# Nanobody substitutions against Blautia Cmr5

The target is the CRISPR type III-B/RAMP module-associated protein Cmr5 from Blautia.

Target sequence: MKNNEKFQTDVEMVPKALRDQAQTREPEEEAIGLYRKFTTTKQEPVRLAAALRGFFLPEAEDQEKEAYGIYLKSRIRPAVEALIDGDDVEKLEELESLGWLDGKNLDSFIRIARQKQKNAALVWFLHLKKEKNGFKDRDFSL

Starting nanobody, numbered sequentially along the chain: EVQLVESGGGLVQAGGSLRLSCVASGITEESFMMAWYRQPPGNERDWVATIIDDDTYYADSVKGRFTVSRDNAKNTLYLQMNSLEPEDTATYYCWDPLQRIWGQGTLVTVSS

Here is the predicted structure of the unmutated complex.
């Protein structure tokens, strides 16, 4: 908690470094390297970044993707915060399609996106909230 | 040589309980994450429960009935299974993602 700003900064910088390394390697070697980093690092921001990149990498093996998924779901709040920091609506949409973003956390994510001034993520969360509540509002609206 | 050995499986009537153990040998560093999986007869392996540091996570089908825990001094992962149902019949495996190894499994049969 006390290092939330540092954690978010580290998470943003780590994905860039991982992406730069991947551009010089074949996709299969990137998947192997990400999984090795995920399982061996002692730094939670690095583990989270490796899981976020590795989970969405098509070359990840099924067993690796399952391990990433279990980890990300268990750390869903910091995972979503990292995606908000990157304004990464595409990955946010994927997590929603998997059912990992339940309605109980939606207001919290909206507040974080607004506080961090991440406009694409904020608009996306506001739209998602409207869709989830729109049928209720419509029922009472005349 | 790193090995995971499961034990504690057996035949039990529905409603009963079993406690599985998974002992790790040859481990020089503790994995941050360990998991239990099960493979029902004729089906693919399914995730059951995971422990990450001190936090535990469960598949919906076992929530409230199963408890995963570990004793790092003994290098042992546990699965306490209560209120067993015939659908819980499977070979149970422990999995260590750091070592990239599976145990050989222990069979649990729940009779109606």
């Amino acid at each position: 908690m006390k290092n939330n700003e540092k954690f978010q900064t580290d998470v943003e910088m780590v994905p860039k470094a991982l992406r730069d390394q991947a551009q010089t390697r074949e996709p299969e070697e990137e998947a192997i390297g990400l999984y090795r980093k995920f399982t061996t690092t002692k730094q939670e921001p690095v583990r989270l970044a490796a899981a976020l990149r590795g989970f969405f990498l098509p070359e990840a093996e099924d067993q690796e993707k399952e391990a990433y998924g279990i980890y990300l779901k268990s750390r869903i709040r910091p995972a979503v915060e990292a995606l908000i920091d990157g304004d990464d609506v595409e990955k946010l949409e994927e997590l929603e399609s998997l059912g990992w973003l339940d309605g109980k956390n939606l207001d919290s994510f909206i507040r974080i996106a607004r506080q961090k001034q991440k406009n694409a993520a904020l608009v996306w969360f506001l739209h998602l909230k409207k869709e989830k509540n729109g049928f209720k509002d419509r029922d009472f609206s005349l | 040589e790193v090995q995971l050995v499961e034990s504690g499986g057996g035949l039990v009537q529905a409603g009963g309980s079993l406690r599985l153990s998974c002992v790790a040998s040859g481990i020089t560093e503790e994995s941050f994450m360990m998991a239990w999986y099960r493979q029902p007869p004729g089906n693919e392996r399914d995730w059951v429960a995971t422990i990450i540091d001190d936090d535990t996570y469960y598949a919906d089908s076992v929530k409230g009935r199963f408890t995963v825990s570990r004793d790092n001094a003994k290098n042992t992962l546990y699965l306490q299974m209560n209120s067993l149902e015939p659908e819980d019949t499977a070979t149970y495996y422990c999995w260590d993602p750091l070592q990239r190894i599976w145990g050989q499994g222990t069979l649990v049969t729940v009779s109606s």

All structures and binding effects here are model predictions, not experimental findings.

## 1. Met33 to Tyr

Met33 to Tyr in the binder's CDR1 was predicted to loosen binding relative to the starting design, which remained the reference. Methionine had rested against target Ala67 and Ile70, and the variant could not be placed reliably. A rigid ring may have fitted worse than a flexible chain.

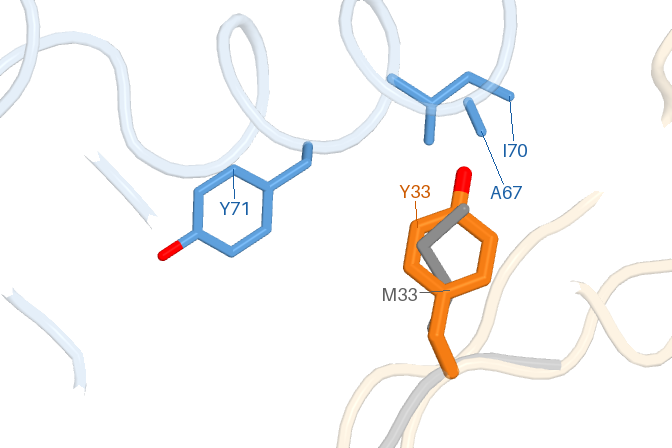
Met33 to Tyr, overlaid on the reference pose near target Ala67, Ile70 and Tyr71, with the old side chain gray, the new orange and the target blue. Only one of the repeated predictions is pictured each time, with dashes for its possible hydrogen bonds; the discussion ignores those that don't recur across predictions.

## 2. Glu29 to Trp, Asp53 to Asn

For Glu29 to Trp with Asp53 to Asn, the computed verdict was detrimental. Glu29 in CDR1 had no lasting contact, while Asp53 in CDR2 sat near the like charge of target Glu44. Removing that repulsion was chemically plausible, but no dependable pose emerged, and neither substitution could be blamed individually.

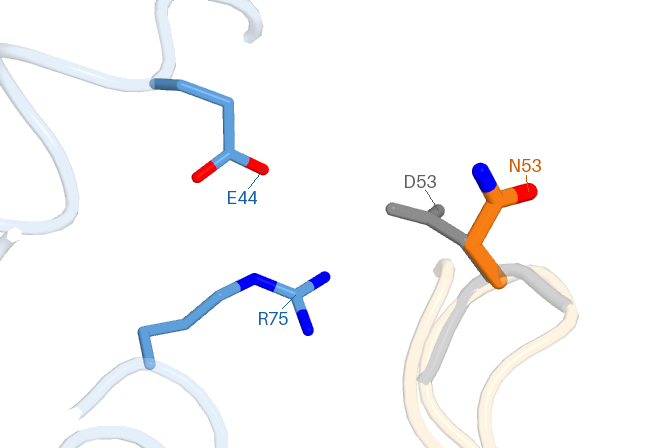
Asp53 to Asn, overlaid on the reference pose near target Glu44 and Arg75.

## 3. Arg100 to Lys

Taken on its own, Arg100 to Lys in CDR3 appeared to favor predicted binding strongly, and this variant became the reference. Lysine kept arginine's salt bridges to target Glu61 and Glu64 and its packing against Tyr35, and added packing against Glu64.

The pose also shifted. Binder Phe32 left target Phe38, Thr39 and Arg47 and reached Lys42, while binder Met33 gained Thr39 and binder Ile52 gained Arg47. The slimmer cation may have let the whole nanobody seat better.

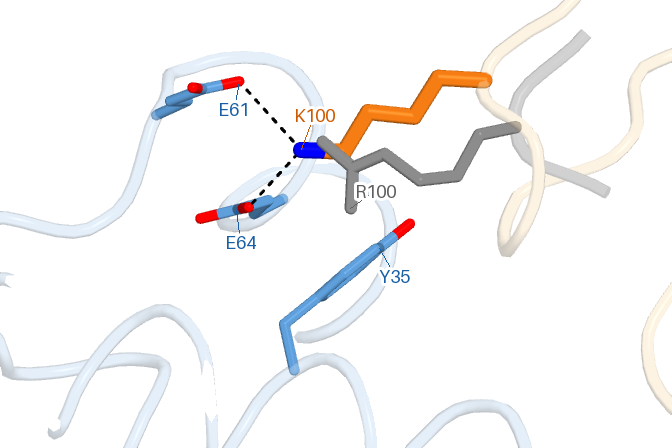
Arg100 to Lys beside target Tyr35, Glu61 and Glu64.

## 4. Phe32 to Asn, Pro97 to Arg

Given Phe32 to Asn and Pro97 to Arg, the variant was expected to fall far short of the reference. Phe32 had packed against target Thr40 and Lys42, and the backbone of Pro97 in CDR3 had hydrogen-bonded to target Tyr35. The new pose was uncertain. Either losing the aromatic ring or introducing a long cation could have been responsible.

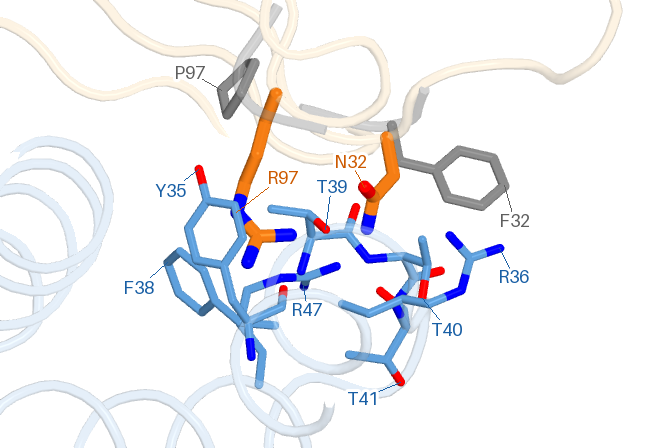
Phe32 to Asn and Pro97 to Arg, overlaid on the reference pose near target Tyr35, Thr39 and Thr40.

## 5. Met33 to Tyr

Met33 to Tyr, now compared with the Lys100 reference, produced looser predicted binding. Methionine had contacted target Phe38 and Thr39. Tyrosine kept Phe38, lost Thr39, and both packed against Ala67 and hydrogen-bonded to its backbone. Binder Phe32 also gained a backbone hydrogen bond with target Thr39 and contact with Thr41. These additions did not explain the decline, though the ring may have been awkward to accommodate.

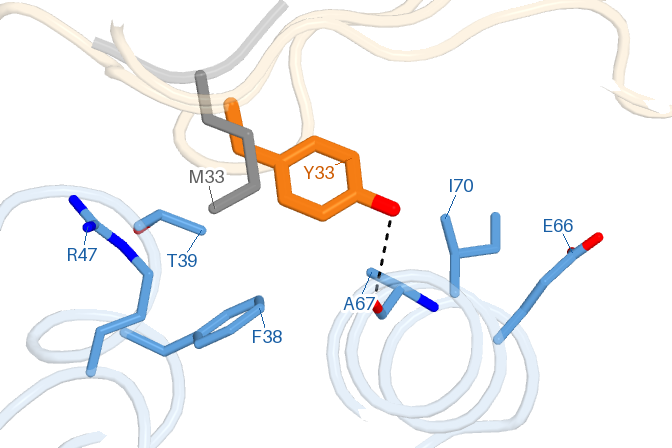
Met33 to Tyr beside target Phe38, Thr39 and Ala67.

## 6. Glu29 to Trp, Met33 to Tyr

Glu29 to Trp with Met33 to Tyr was computed to be severely detrimental, and the binder's position became unreliable. In this reference, Glu29 formed a salt bridge with target Arg36, and Met33 lay against Phe38 and Thr39. Tyr33 alone had cost less, suggesting that tryptophan added to the damage.

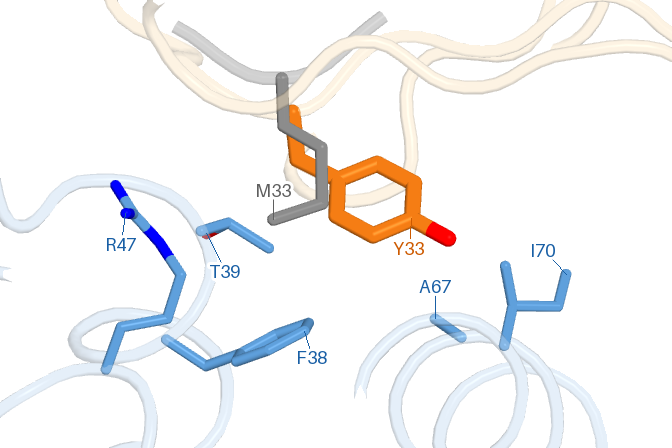
Met33 to Tyr near target Phe38 and Thr39.

## 7. Glu29 to Ser, Pro97 to Val

Taken together, Glu29 to Ser and Pro97 to Val appeared to favor binding in the model, and both were carried into the new reference. Serine gave up the salt bridge to target Arg36 and found no stable replacement, so that bridge seemed dispensable. Valine kept the backbone hydrogen bond to target Tyr35. Releasing proline's backbone constraint may have helped, but the contacts did not explain the gain or separate the two effects.

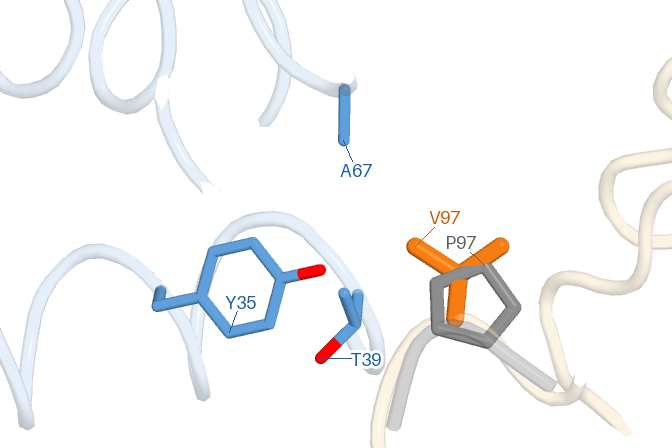
Pro97 to Val beside target Tyr35, Thr39 and Ala67.

## 8. Asp55 to Glu, Leu98 to Phe

With Asp55 to Glu and Leu98 to Phe, the variant was expected to bind much less well than the reference. Asp55 in CDR2 had been close to the like-charged target Glu44, whereas glutamate formed a salt bridge with Arg75. In CDR3, phenylalanine kept leucine's contact with target Thr39 and added Thr40. Both changes looked reasonable locally, leaving the loss unexplained.

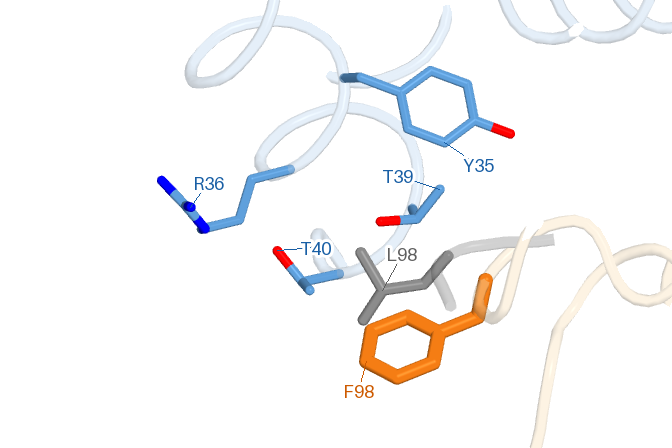
Leu98 to Phe beside target Thr39 and Thr40.

## 9. Ile52 to Phe

Ile52 to Phe in CDR2 produced far looser predicted binding than the reference. Isoleucine had fitted against target Arg47 and Tyr71, but phenylalanine yielded no trustworthy pose. The site probably lacked room for a ring.

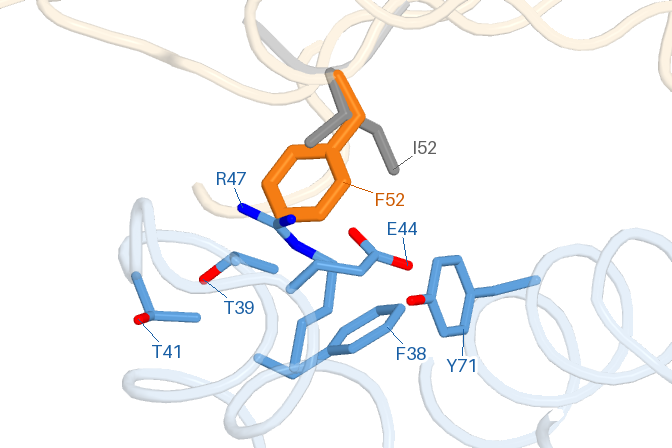
Ile52 to Phe, overlaid on the reference pose near target Arg47 and Tyr71.

## 10. Ser31 to Asn, Tyr57 to Trp

The modelled verdict on Ser31 to Asn with Tyr57 to Trp was strongly detrimental. Ser31 in CDR1 had no persistent contact, while Tyr57 in CDR2 lay against target Ser74 and Arg75. The variant could not be positioned with confidence. The broader indole may have disturbed that packing, though it was not tested alone.

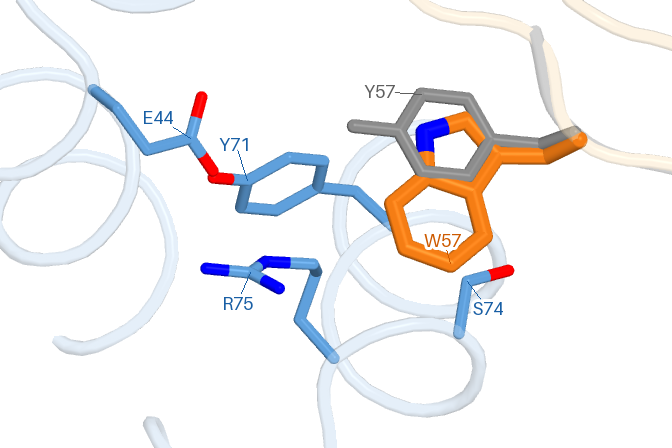
Tyr57 to Trp, overlaid on the reference pose near target Ser74 and Arg75.

## 11. Thr50 to Met, Lys100 to Ser

As a pair, Thr50 to Met and Lys100 to Ser appeared to disfavor predicted binding heavily, leaving no settled pose. Thr50 in CDR2 had only grazed target Ile70. Lys100 had packed against target Tyr35 and Glu64 and paired with Glu61 and Glu64. Short, neutral serine cannot form those salt bridges, making it the likelier cause, although methionine could have contributed.

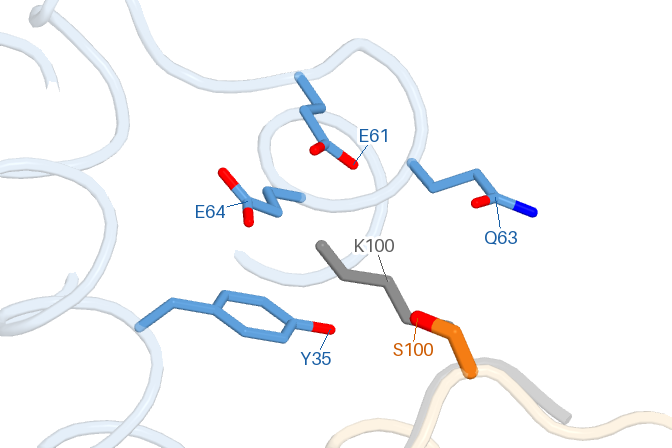
Lys100 to Ser, overlaid on the reference pose near target Tyr35, Glu61 and Glu64.

## 12. Ser31 to Asn

Given Ser31 to Asn alone, the variant was expected to fall short of the reference. Neither side chain held a target contact, so any effect was probably indirect, perhaps through the shape of CDR1. The loss was smaller than in variant 10, suggesting that Trp57 had added its own penalty there.

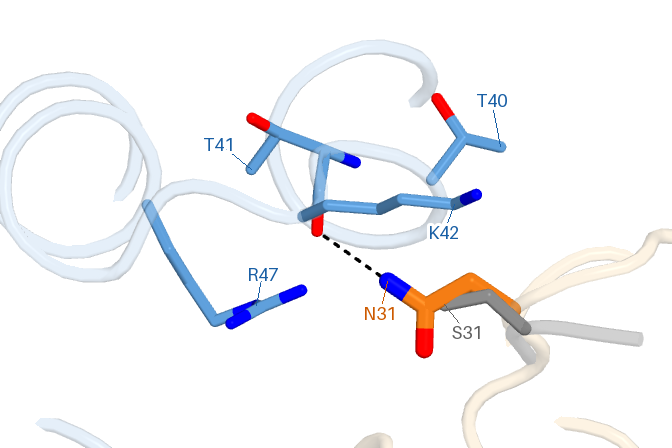
Ser31 to Asn, shown with target Thr40, Thr41 and Lys42.

## 13. Val97 to Ile

Val97 to Ile, compared with the reference, was predicted to loosen binding greatly. Valine's backbone had hydrogen-bonded to target Tyr35, while the isoleucine variant had no reliable placement. Such a cost for one extra carbon suggested a close fit at this position.

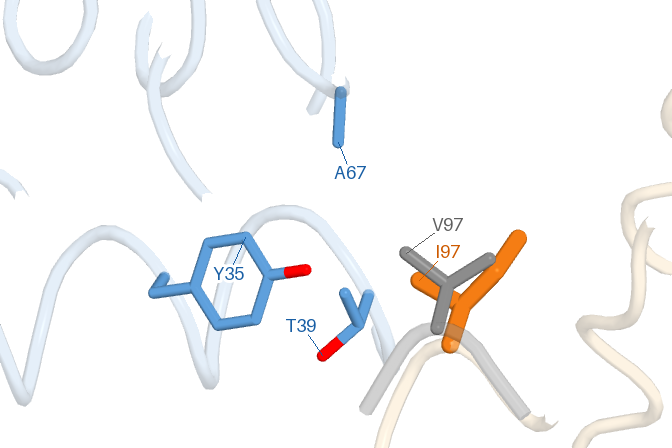
Val97 to Ile, overlaid on the reference pose near target Tyr35, Thr39 and Ala67.

## 14. Met33 to Arg

For Met33 to Arg, the computed verdict was highly detrimental, and the pose was unresolved. Methionine's contacts with target Phe38 and Thr39 would have been handed to a charged group that is costly to bury. Together with the tyrosine results, this pointed to a preference for a flexible, nonpolar chain.

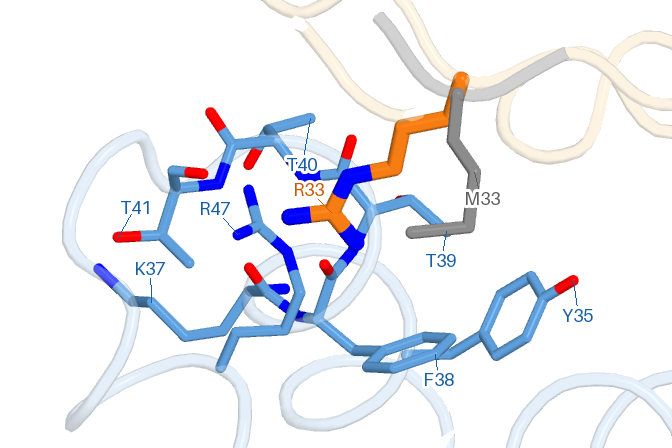
Met33 to Arg, overlaid on the reference pose near target Phe38, Thr39 and Arg47.

## 15. Ser31 to Trp, Val97 to Tyr

Taken together, Ser31 to Trp and Val97 to Tyr appeared to disfavor binding sharply in the model. Trp31, like serine, made no lasting target contact. Tyr97 retained the backbone hydrogen bond to target Tyr35 and added packing against Ala67. The contacts did not account for the loss, but both positions had already responded poorly to larger residues.

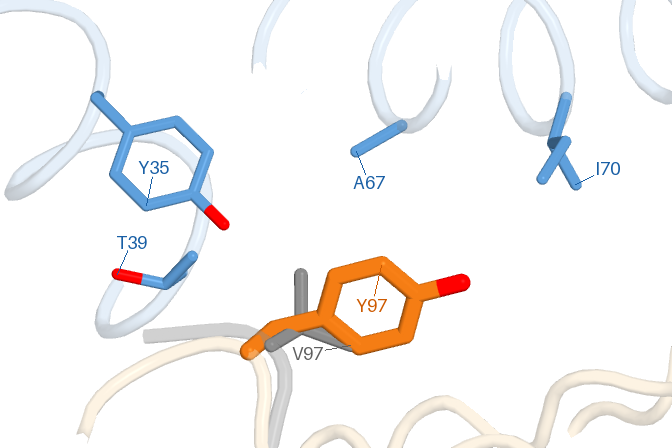
Val97 to Tyr beside target Tyr35 and Ala67.

## 16. Asp53 to Trp, Asp55 to Asn

Given Asp53 to Trp and Asp55 to Asn, the variant was expected to surpass the reference, and it took over that role. Asp53 had no stable contact, whereas tryptophan packed against target Thr41 and Lys42 and hydrogen-bonded to the backbone of Thr40 and Thr41. Asn55 replaced the repulsion from target Glu44 with a hydrogen bond and packing.

Elsewhere, binder Tyr57 gained contact with target Tyr71 as binder Ile52 lost it, and binder Tyr37 stopped packing against target Glu66. Both substitutions plausibly helped, but neither was isolated.

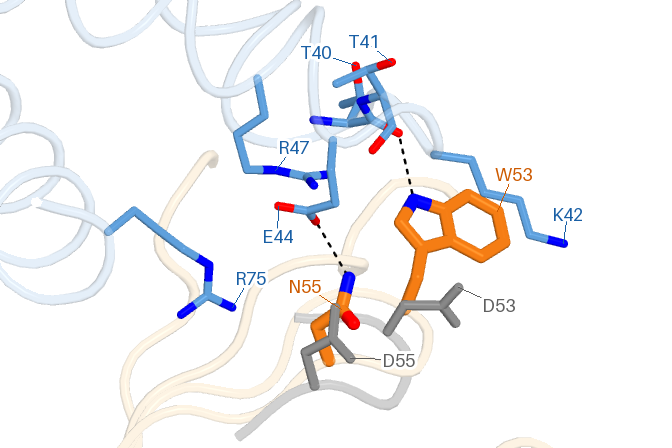
Asp53 to Trp and Asp55 to Asn beside target Thr40, Thr41, Lys42 and Glu44.

## What the predictions favor

Variant 16 was the best design overall, carrying Glu29 to Ser, Asp53 to Trp, Asp55 to Asn, Pro97 to Val and Arg100 to Lys. It had a confidently modelled interface and far better predicted binding than the starting nanobody.

Final sequence: EVQLVESGGGLVQAGGSLRLSCVASGITSESFMMAWYRQPPGNERDWVATIIWDNTYYADSVKGRFTVSRDNAKNTLYLQMNSLEPEDTATYYCWDVLQKIWGQGTLVTVSS

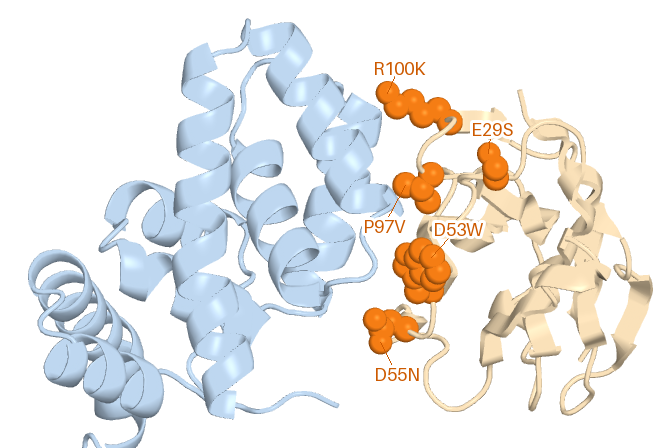
The final complex, with the target pale blue, the binder pale orange and the substituted side chains as orange spheres.

The clearest predicted preference was for lysine at binder position 100, pairing with target Glu61 and Glu64. Around target Tyr35, Phe38 and Thr39, the models favored modest nonpolar side chains: binder Met33, Val97 and Leu98. In CDR2, they favored compact Ile52 against target Arg47, Tyr57 along target Tyr71, Ser74 and Arg75, and the combination of Trp53 on the target's Thr40 to Lys42 stretch with neutral Asn55 facing Glu44.

Supporting contacts ran from binder to target as follows: Glu30 to Arg36, Phe32 to Thr40, Tyr37 to Glu66, Trp47 to Ile70 and Trp95 to Gln63.

The predictions argued against tyrosine or arginine at binder position 33, a ring at 52, and enlarging Ser31 or Val97. Less certainly, because these came from paired substitutions, they discouraged tryptophan at 29 or 57, an acid at 55, and removing the positive charge at 100. Extra contacts alone were a poor guide, as several variants gained them and were still predicted to bind worse.